# Substitutions in a nanobody against a DUF3168 protein

The target is a DUF3168 domain-containing protein from Aneurinibacillus aneurinilyticus.

Target sequence: MAYTSYIKKTKQRLLVVPAPPTEKNPISTIGVCTYFSGNPTNETFELTITLSEIVVSALGVKEEDAKKQIRDFIQSEYTWNMEAYKNLTFAKSLNRDKGVLQFGIITDVEESEEQ

Starting nanobody, numbered sequentially along the chain: QVQLVESGGGPVEAGGSLRLSCAASGRTVGDVNRAWFRQAPGKEREFLSVLPPDEPRESIADSVKGRFTMSRDPAKITVYLQMNGLKPEDTAVYYCAAIYEEEDEGEGFFFFYFDWGQGTQVTVSS

This is the structural model for those sequences.
Amino acid sequence: MAYTSYIKKTKQRLLVVPAPPTEKNPISTIGVCTYFSGNPTNETFELTITLSEIVVSALGVKEEDAKKQIRDFIQSEYTWNMEAYKNLTFAKSLNRDKGVLQFGIITDVEESEEQ
Amino acid sequence: QVQLVESGGGPVEAGGSLRLSCAASGRTVGDVNRAWFRQAPGKEREFLSVLPPDEPRESIADSVKGRFTMSRDPAKITVYLQMNGLKPEDTAVYYCAAIYEEEDEGEGFFFFYFDWGQGTQVTVSS
């Protein structure tokens, strides 16, 4: 089950994909998708970076070095990649056939013990 | 969906080497991304490496760069993790994953989907 919100003006989608309930260690993902026609443009990347920085900041990772790390990761030449950053794992997918650039965060939602 | 089976774990002395294998079976979606993670007791699951289908070179976490190498047998859909210079800190359950890009048929959003193996225990003694 995925929770999603679409931003028509920028052709972007924000989504949360919870781990299935049968997982031993629940892993959720938060995704930022930016859709494009033809080849991706500088705007495609800038829109993706901007929304992704907002999402990562909302998860409590607000350092200026985080913004540079996210930008470099999204702008890298890889069409698919992952990397660890602090307690998060970043993923990137550039799918030219479907016209989508996705940034994803793999996160452990079990961070707070106390209510 | 992909079924994954890890093997090759076990006890090893510090400084030693192990080679983990992950075989895919069942209905495998063509060129999927294959990755290794690990989880030490009381810790979050940690990304180690990924070998994308369209890239010749692995991406590997800084914490294990230079010691761990991921490889693939493309004809047999098996991936490997070669672990050298093992330290007690490497003690963990090691998981392989198959990672897909999925598109929702209705709204067309795109998301990452993970299939996990059962894990294999690596225990590094001093």
């Amino acid at each position: 089950m995925a929770y999603t919100s679409y931003i028509k003006k920028t052709k972007q989608r924000l989504l949360v994909v919870p781990a299935p309930p049968t997982e031993k260690n629940p892993i959720s993902t938060i995704g930022v998708c930016t859709y494009f026609s033809g080849n991706p443009t500088n705007e495609t990347f800038e829109l993706t970076i901007t929304l992704s920085e907002i999402v990562v900041s909302a998860l409590g990772v607000k350092e200026e070095d985080a913004k540079k790390q996210i930008r470099d990761f999204i702008q890298s030449e890889y069409t698919w990649n992952m990397e660890a950053y602090k307690n998060l794992t970043f993923a990137k997918s550039l799918n030219r056939d479907k016209g989508v650039l996705q940034f994803g965060i793999i996160t452990d939602v079990e961070e707070s013990e106390e209510q | 969906q992909v079924q994954l089976v890890e093997s090759g774990g076990g006890p090893v002395e510090a400084g030693g080497s192990l080679r983990l294998s992950c075989a895919a079976s069942g209905r495998t979606v063509g060129d999927v991304n294959r990755a290794w993670f690990r989880q030490a007791p009381g810790k979050e699951r940690e990304f180690l490496s990924v070998l994308p289908p369209d890239e010749p070179r692995e991406s590997i976490a800084d914490s294990v760069k230079g010691r761990f190498t991921m490889s693939r047998d493309p004809a047999k859909i098996t991936v490997y993790l070669q672990m050298n210079g093992l330290k007690p800190e490497d003690t963990a359950v090691y998981y392989c994953a198959a990672i897909y890009e999925e598109e929702d048929e209705g709204e067309g959003f795109f998301f990452f989907y993970f299939d996990w193996g059962q894990g294999t225990q690596v225990t590094v003694s001093s």

All structures and binding changes here come from computation, not experiment.

## Candidate 1: N33Y/S59N

Upon N33Y/S59N, the complex is predicted to form far less readily. In the parent sequence, CDR1 residue N33 packs and hydrogen-bonds with target W80, while CDR2 residue S59 hydrogen-bonds to target N81. Both replacements are larger and might crowd this patch, but no reliable pose emerges to check.

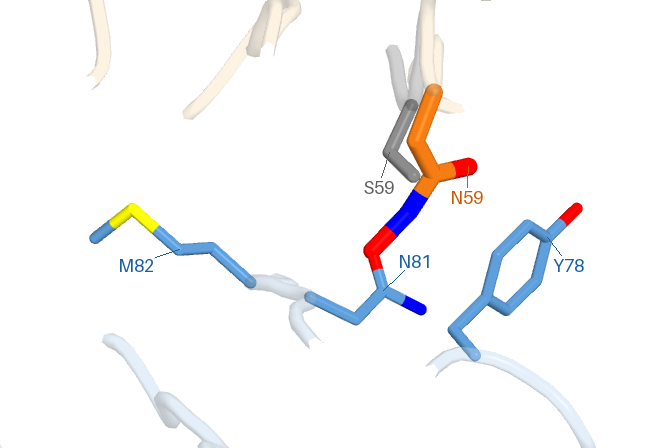
S59N near target Y78, N81 and M82, with the old side chain gray, the new one orange and target residues blue. In every panel, a dashed line is a polar contact in that particular model; the text counts only contacts that most of the models share.

## Candidate 2: F110L/F112N

The F110L/F112N variant is expected to bind far less tightly than the parent sequence. In CDR3, F110 touches target V100, and F112 nestles among target W80, A91, K92, S93, Q102 and G104. The variant cannot be placed confidently, though a small, polar asparagine seems a poor replacement for that well-surrounded ring.

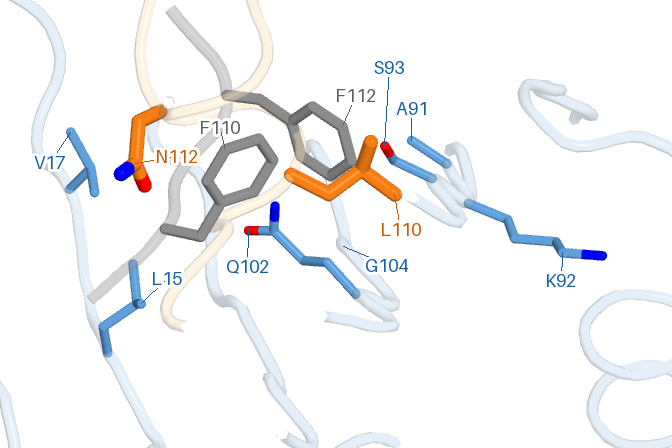
F110L/F112N laid onto the earlier pose, near target V17, A91, S93 and Q102.

## Candidate 3: D54G/F109E

D54G/F109E in the binder produces much looser predicted binding, with no dependable pose. D54 in CDR2 has no lasting target contact, whereas F109 in CDR3 lies against target A2, T4 and R13. Losing the ring is the likelier problem, although glycine could also loosen CDR2.

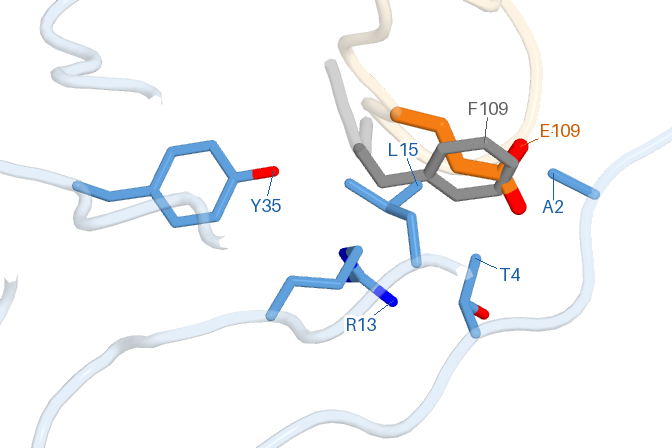
F109E beside target A2, T4, R13 and L15.

## Candidate 4: P52A/F111Y

What P52A/F111Y does to predicted binding is reduce it. In CDR2, alanine only grazes target W80, which proline packed against; in CDR3, tyrosine keeps phenylalanine's contact with target V17. The pose shifts and binder I99 also loses W80, suggesting that weaker packing around this tryptophan is costly.

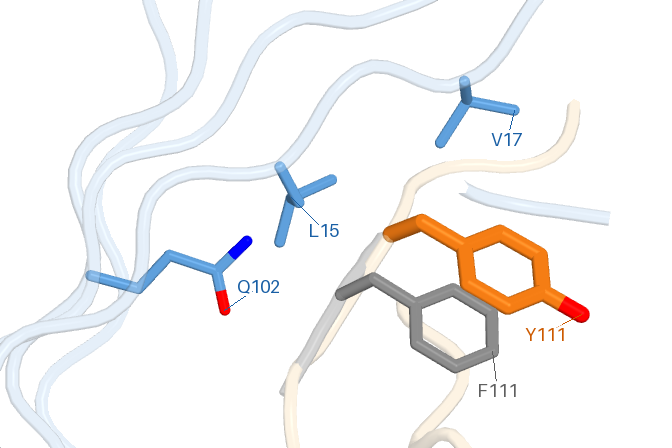
F111Y near target L15, V17 and Q102.

## Candidate 5: E55Y/E107D

In the E55Y/E107D variant, modelled recognition of the target is poorer than in the parent sequence. Y55 in CDR2 keeps target Y78 and adds packing and a backbone hydrogen bond with target E77. D107 in CDR3 preserves the salt bridge to target R13. However, binder N33 and S59 lose their hydrogen bonds to target W80 and N81, which may outweigh those gains.

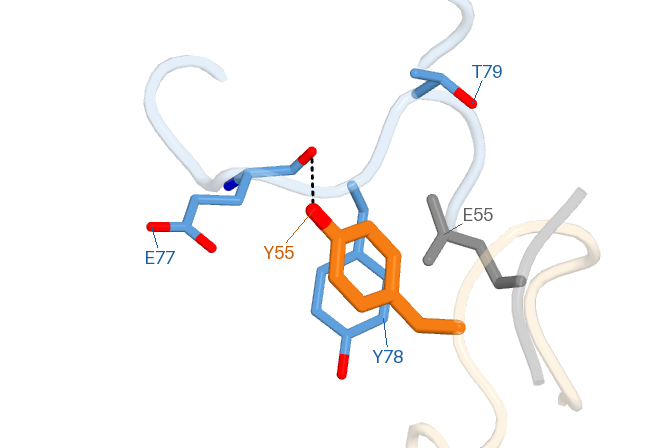
E55Y beside target E77, Y78 and T79.

## Candidate 6: E101S/F110L

Upon E101S/F110L, the complex is expected to form less readily. E101 in CDR3 hydrogen-bonds to target S93 and N95, but the shorter serine reaches only S93. Leucine retains phenylalanine's contact with target V100. Lost reach at 101 is a plausible cause, though binder N33 also drops its bond to target W80.

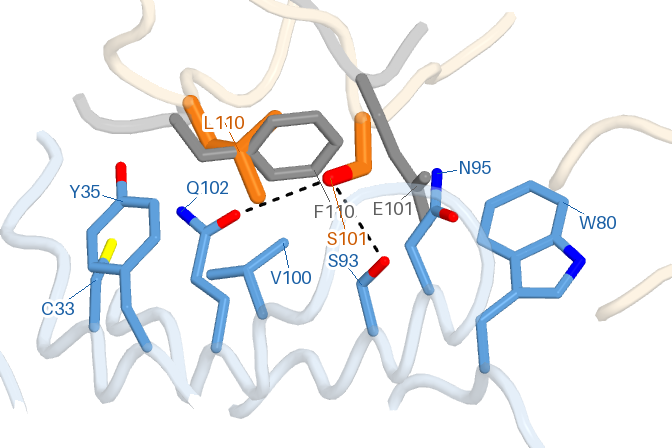
E101S/F110L near target S93, N95 and V100.

## Candidate 7: I99M/F110Y

The I99M/F110Y variant is predicted to bind far less tightly than the parent sequence. In CDR3, flexible methionine keeps target W80 but trades M82 for A91, while tyrosine at 110 moves from target V100 to K98. Binder N33 and E101 each lose a hydrogen bond, so both replacements may unsettle their surroundings.

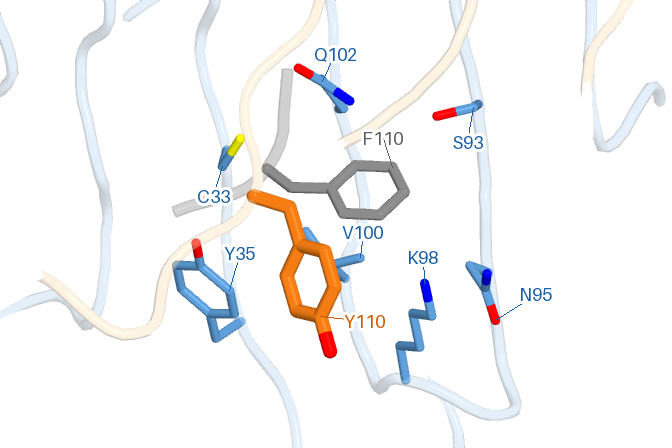
F110Y near target N95, K98 and V100.

## Candidate 8: N33I/F112G

N33I/F112G in the binder gives much looser computed binding. Isoleucine still packs against target W80, but its side chain cannot hydrogen-bond. Glycine gives up all of F112's packing and merely brushes target V17. The pose shifts, with framework contacts lost, as might be expected if F112 anchors the loop.

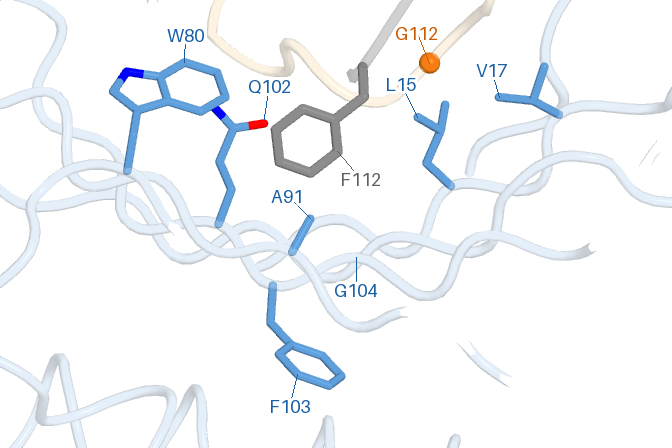
F112G near target V17, W80, A91, Q102 and G104.

## Candidate 9: N33G/F111G

The predicted effect of N33G/F111G is to improve binding, and this becomes the parent sequence. G33 hardly touches target W80, and G111 exchanges packing on target V17 for glancing contact with L15 and Q102. Meanwhile, binder P53 gains target W80, R57 gains Y78 and F47 gains A84. Removing side chains may let neighbors settle closer, but neither substitution can be credited separately.

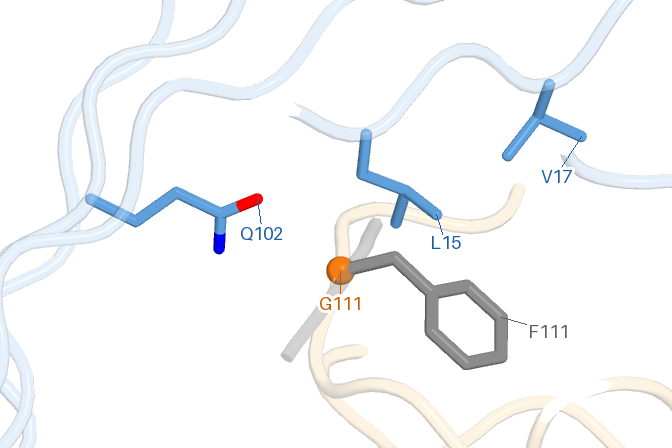
F111G near target L15, V17 and Q102.

## Candidate 10: R57H/I99L

In the R57H/I99L variant, predicted recognition is poorer than in the new parent sequence. In CDR2, histidine keeps arginine's contacts with target Y78 and the W80 backbone and adds a hydrogen bond to N81. Leucine, like isoleucine, packs against target W80 and M82. These contacts do not explain the decline, although binder F110 and F112 lose interactions with target Q102.

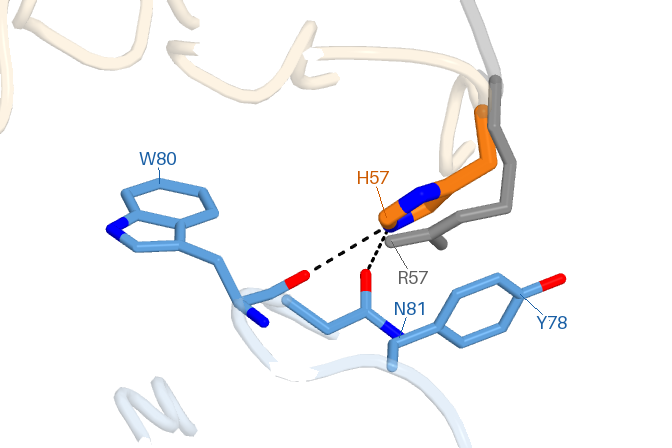
R57H beside target Y78, W80 and N81.

## Candidate 11: P52V/R57Q

Upon P52V/R57Q, the modelled complex forms far less readily. Valine keeps target W80 and adds N81, but glutamine holds neither of arginine's partners, target Y78 and the W80 backbone. Glutamine may offer too little reach or flat surface, and replacing proline could reshape CDR2.

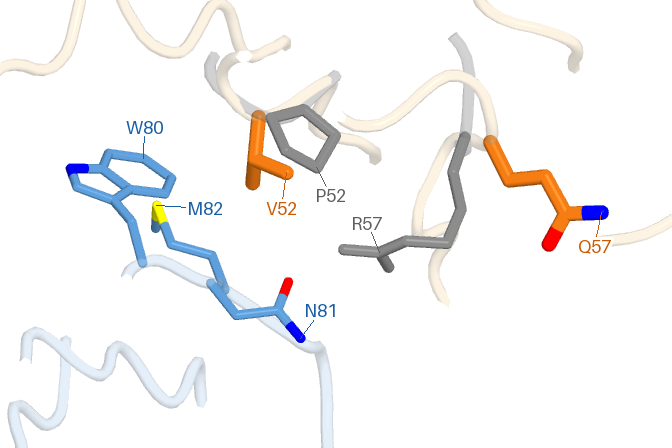
P52V/R57Q near target W80, N81 and M82, with the old binder laid onto the new pose.

## Candidate 12: F110L/G111Y

The F110L/G111Y variant is predicted to bind more tightly than the parent sequence, and replaces it. Leucine keeps target K98 and trades V100 and Q102 for N95. Tyrosine restores packing against target V17, and binder E107 regains its salt bridge to target R13, despite hydrogen bonds lost elsewhere. Both new residues appeared in unsuccessful candidates, so their value probably depends on the accompanying substitutions.

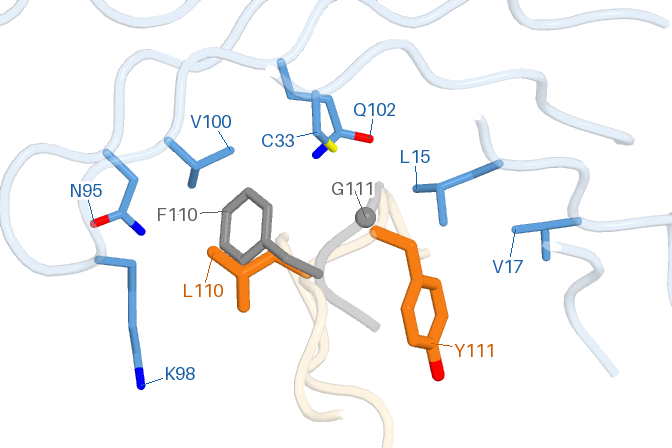
F110L/G111Y near target V17, N95, K98 and V100.

## Candidate 13: L110F/F114D

L110F/F114D in the binder produces much looser predicted binding. F110 leaves target N95 and K98 for L15. In CDR3, F114 packed against target T29, M82 and I106, whereas aspartate scarcely reaches S28, and the pose shifts. Earlier parents tolerated F110, so a charge facing this largely nonpolar patch is the stronger suspect.

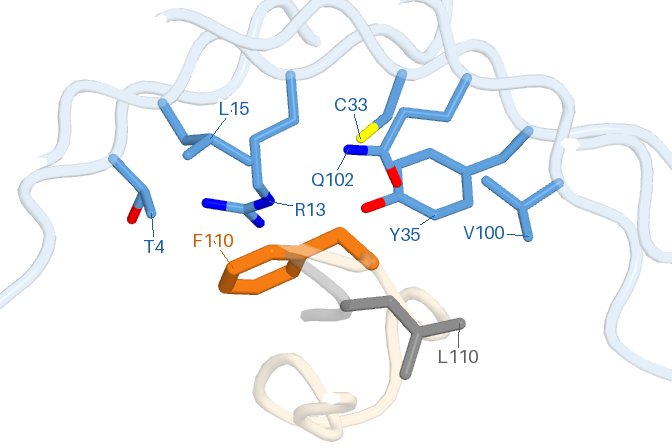
L110F near target L15, V100 and Q102.

## Candidate 14: F109Y/F114V

What F109Y/F114V does to computed binding is improve it, making this the parent sequence. Tyrosine keeps the ring's packing against target T4, R13 and L15 and adds a hydrogen bond to the A2 backbone. Valine retains only target I106 but keeps the position nonpolar. Binder R57 gains hydrogen bonds to target N81 and the W80 backbone, so the benefit may be spread across the interface.

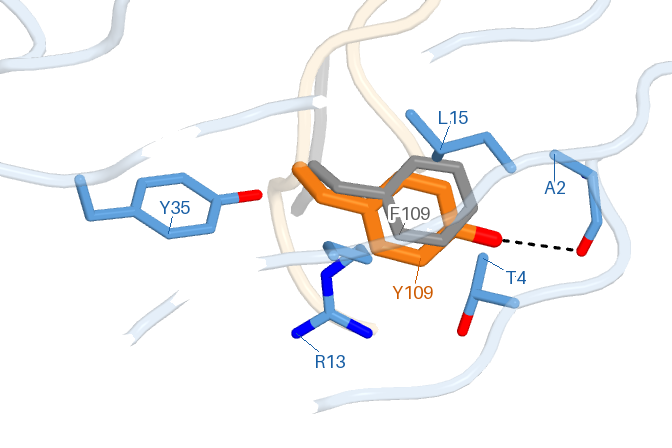
F109Y beside target A2, T4, R13 and L15.

## Candidate 15: A35E/Y109F

In the A35E/Y109F variant, expected recognition is far poorer, and no trustworthy pose appears. A35 in CDR1 sits just within reach of target M82, while Y109F removes the hydroxyl available to bond with target A2. Since earlier parents carried F109, a larger, charged residue beside the methionine is the likelier cause.

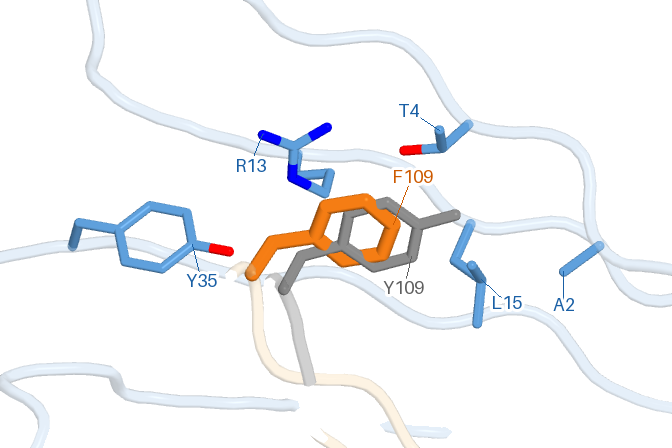
Y109F beside target A2, T4, R13 and L15.

## Candidate 16: Y109N/F112V

Upon Y109N/F112V, the complex is predicted to form far less readily. Asparagine keeps none of Y109's contacts. Valine preserves F112's packing and backbone hydrogen bond with target T29, but loses A91, K92, S93, Q102 and G104. Both side chains seem too small to cover the surfaces the rings occupied.

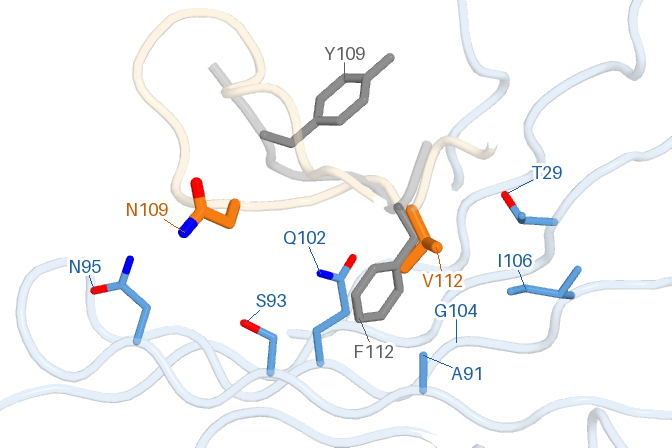
Y109N/F112V near target T29, A91, S93, Q102 and G104.

## The resulting design

Candidate 14 is the best overall, carrying N33G/F109Y/F110L/F111Y/F114V. It has a confidently modelled interface and is predicted to bind far better than the starting nanobody.

Final sequence: QVQLVESGGGPVEAGGSLRLSCAASGRTVGDVGRAWFRQAPGKEREFLSVLPPDEPRESIADSVKGRFTMSRDPAKITVYLQMNGLKPEDTAVYYCAAIYEEEDEGEGYLYFYVDWGQGTQVTVSS

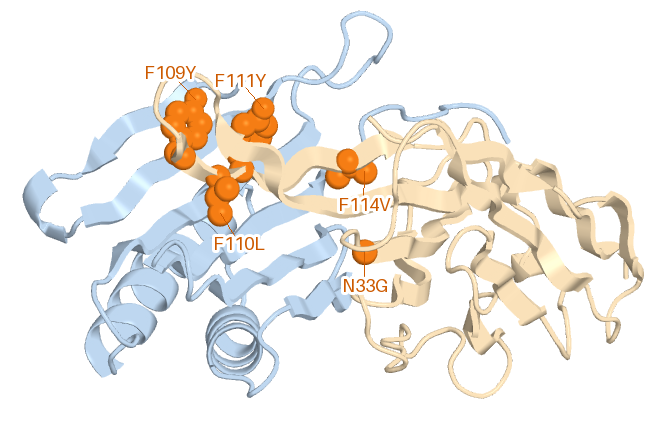
The final complex, with the target pale blue, the binder pale orange and side chains that differ from the start as orange spheres.

## What this target wants

The predictions favor nonpolar packing around target W80 and M82, supplied by binder F37, F47, V50, P52, P53 and I99, with R57 reaching target Y78 and hydrogen-bonding nearby. Small residues at binder 33 and 35 appear to suit this region.

In CDR3, they favor phenylalanine at 112 against target A91 to S93, Q102 and G104, and an aromatic at 109, with tyrosine able to bond to the target A2 backbone. The best design also places L110 against target N95 and K98, Y111 against V17 and V114 against I106. Binder E101 supplies hydrogen bonds, while E103, E107 and R45 form salt bridges with target K98, R13 and D108, respectively.

Because substitutions came in pairs, individual preferences remain inferences. The predictions argue against removing the rings at binder 109 or 112, placing acids at 35 or 114, and disturbing the packing around target W80.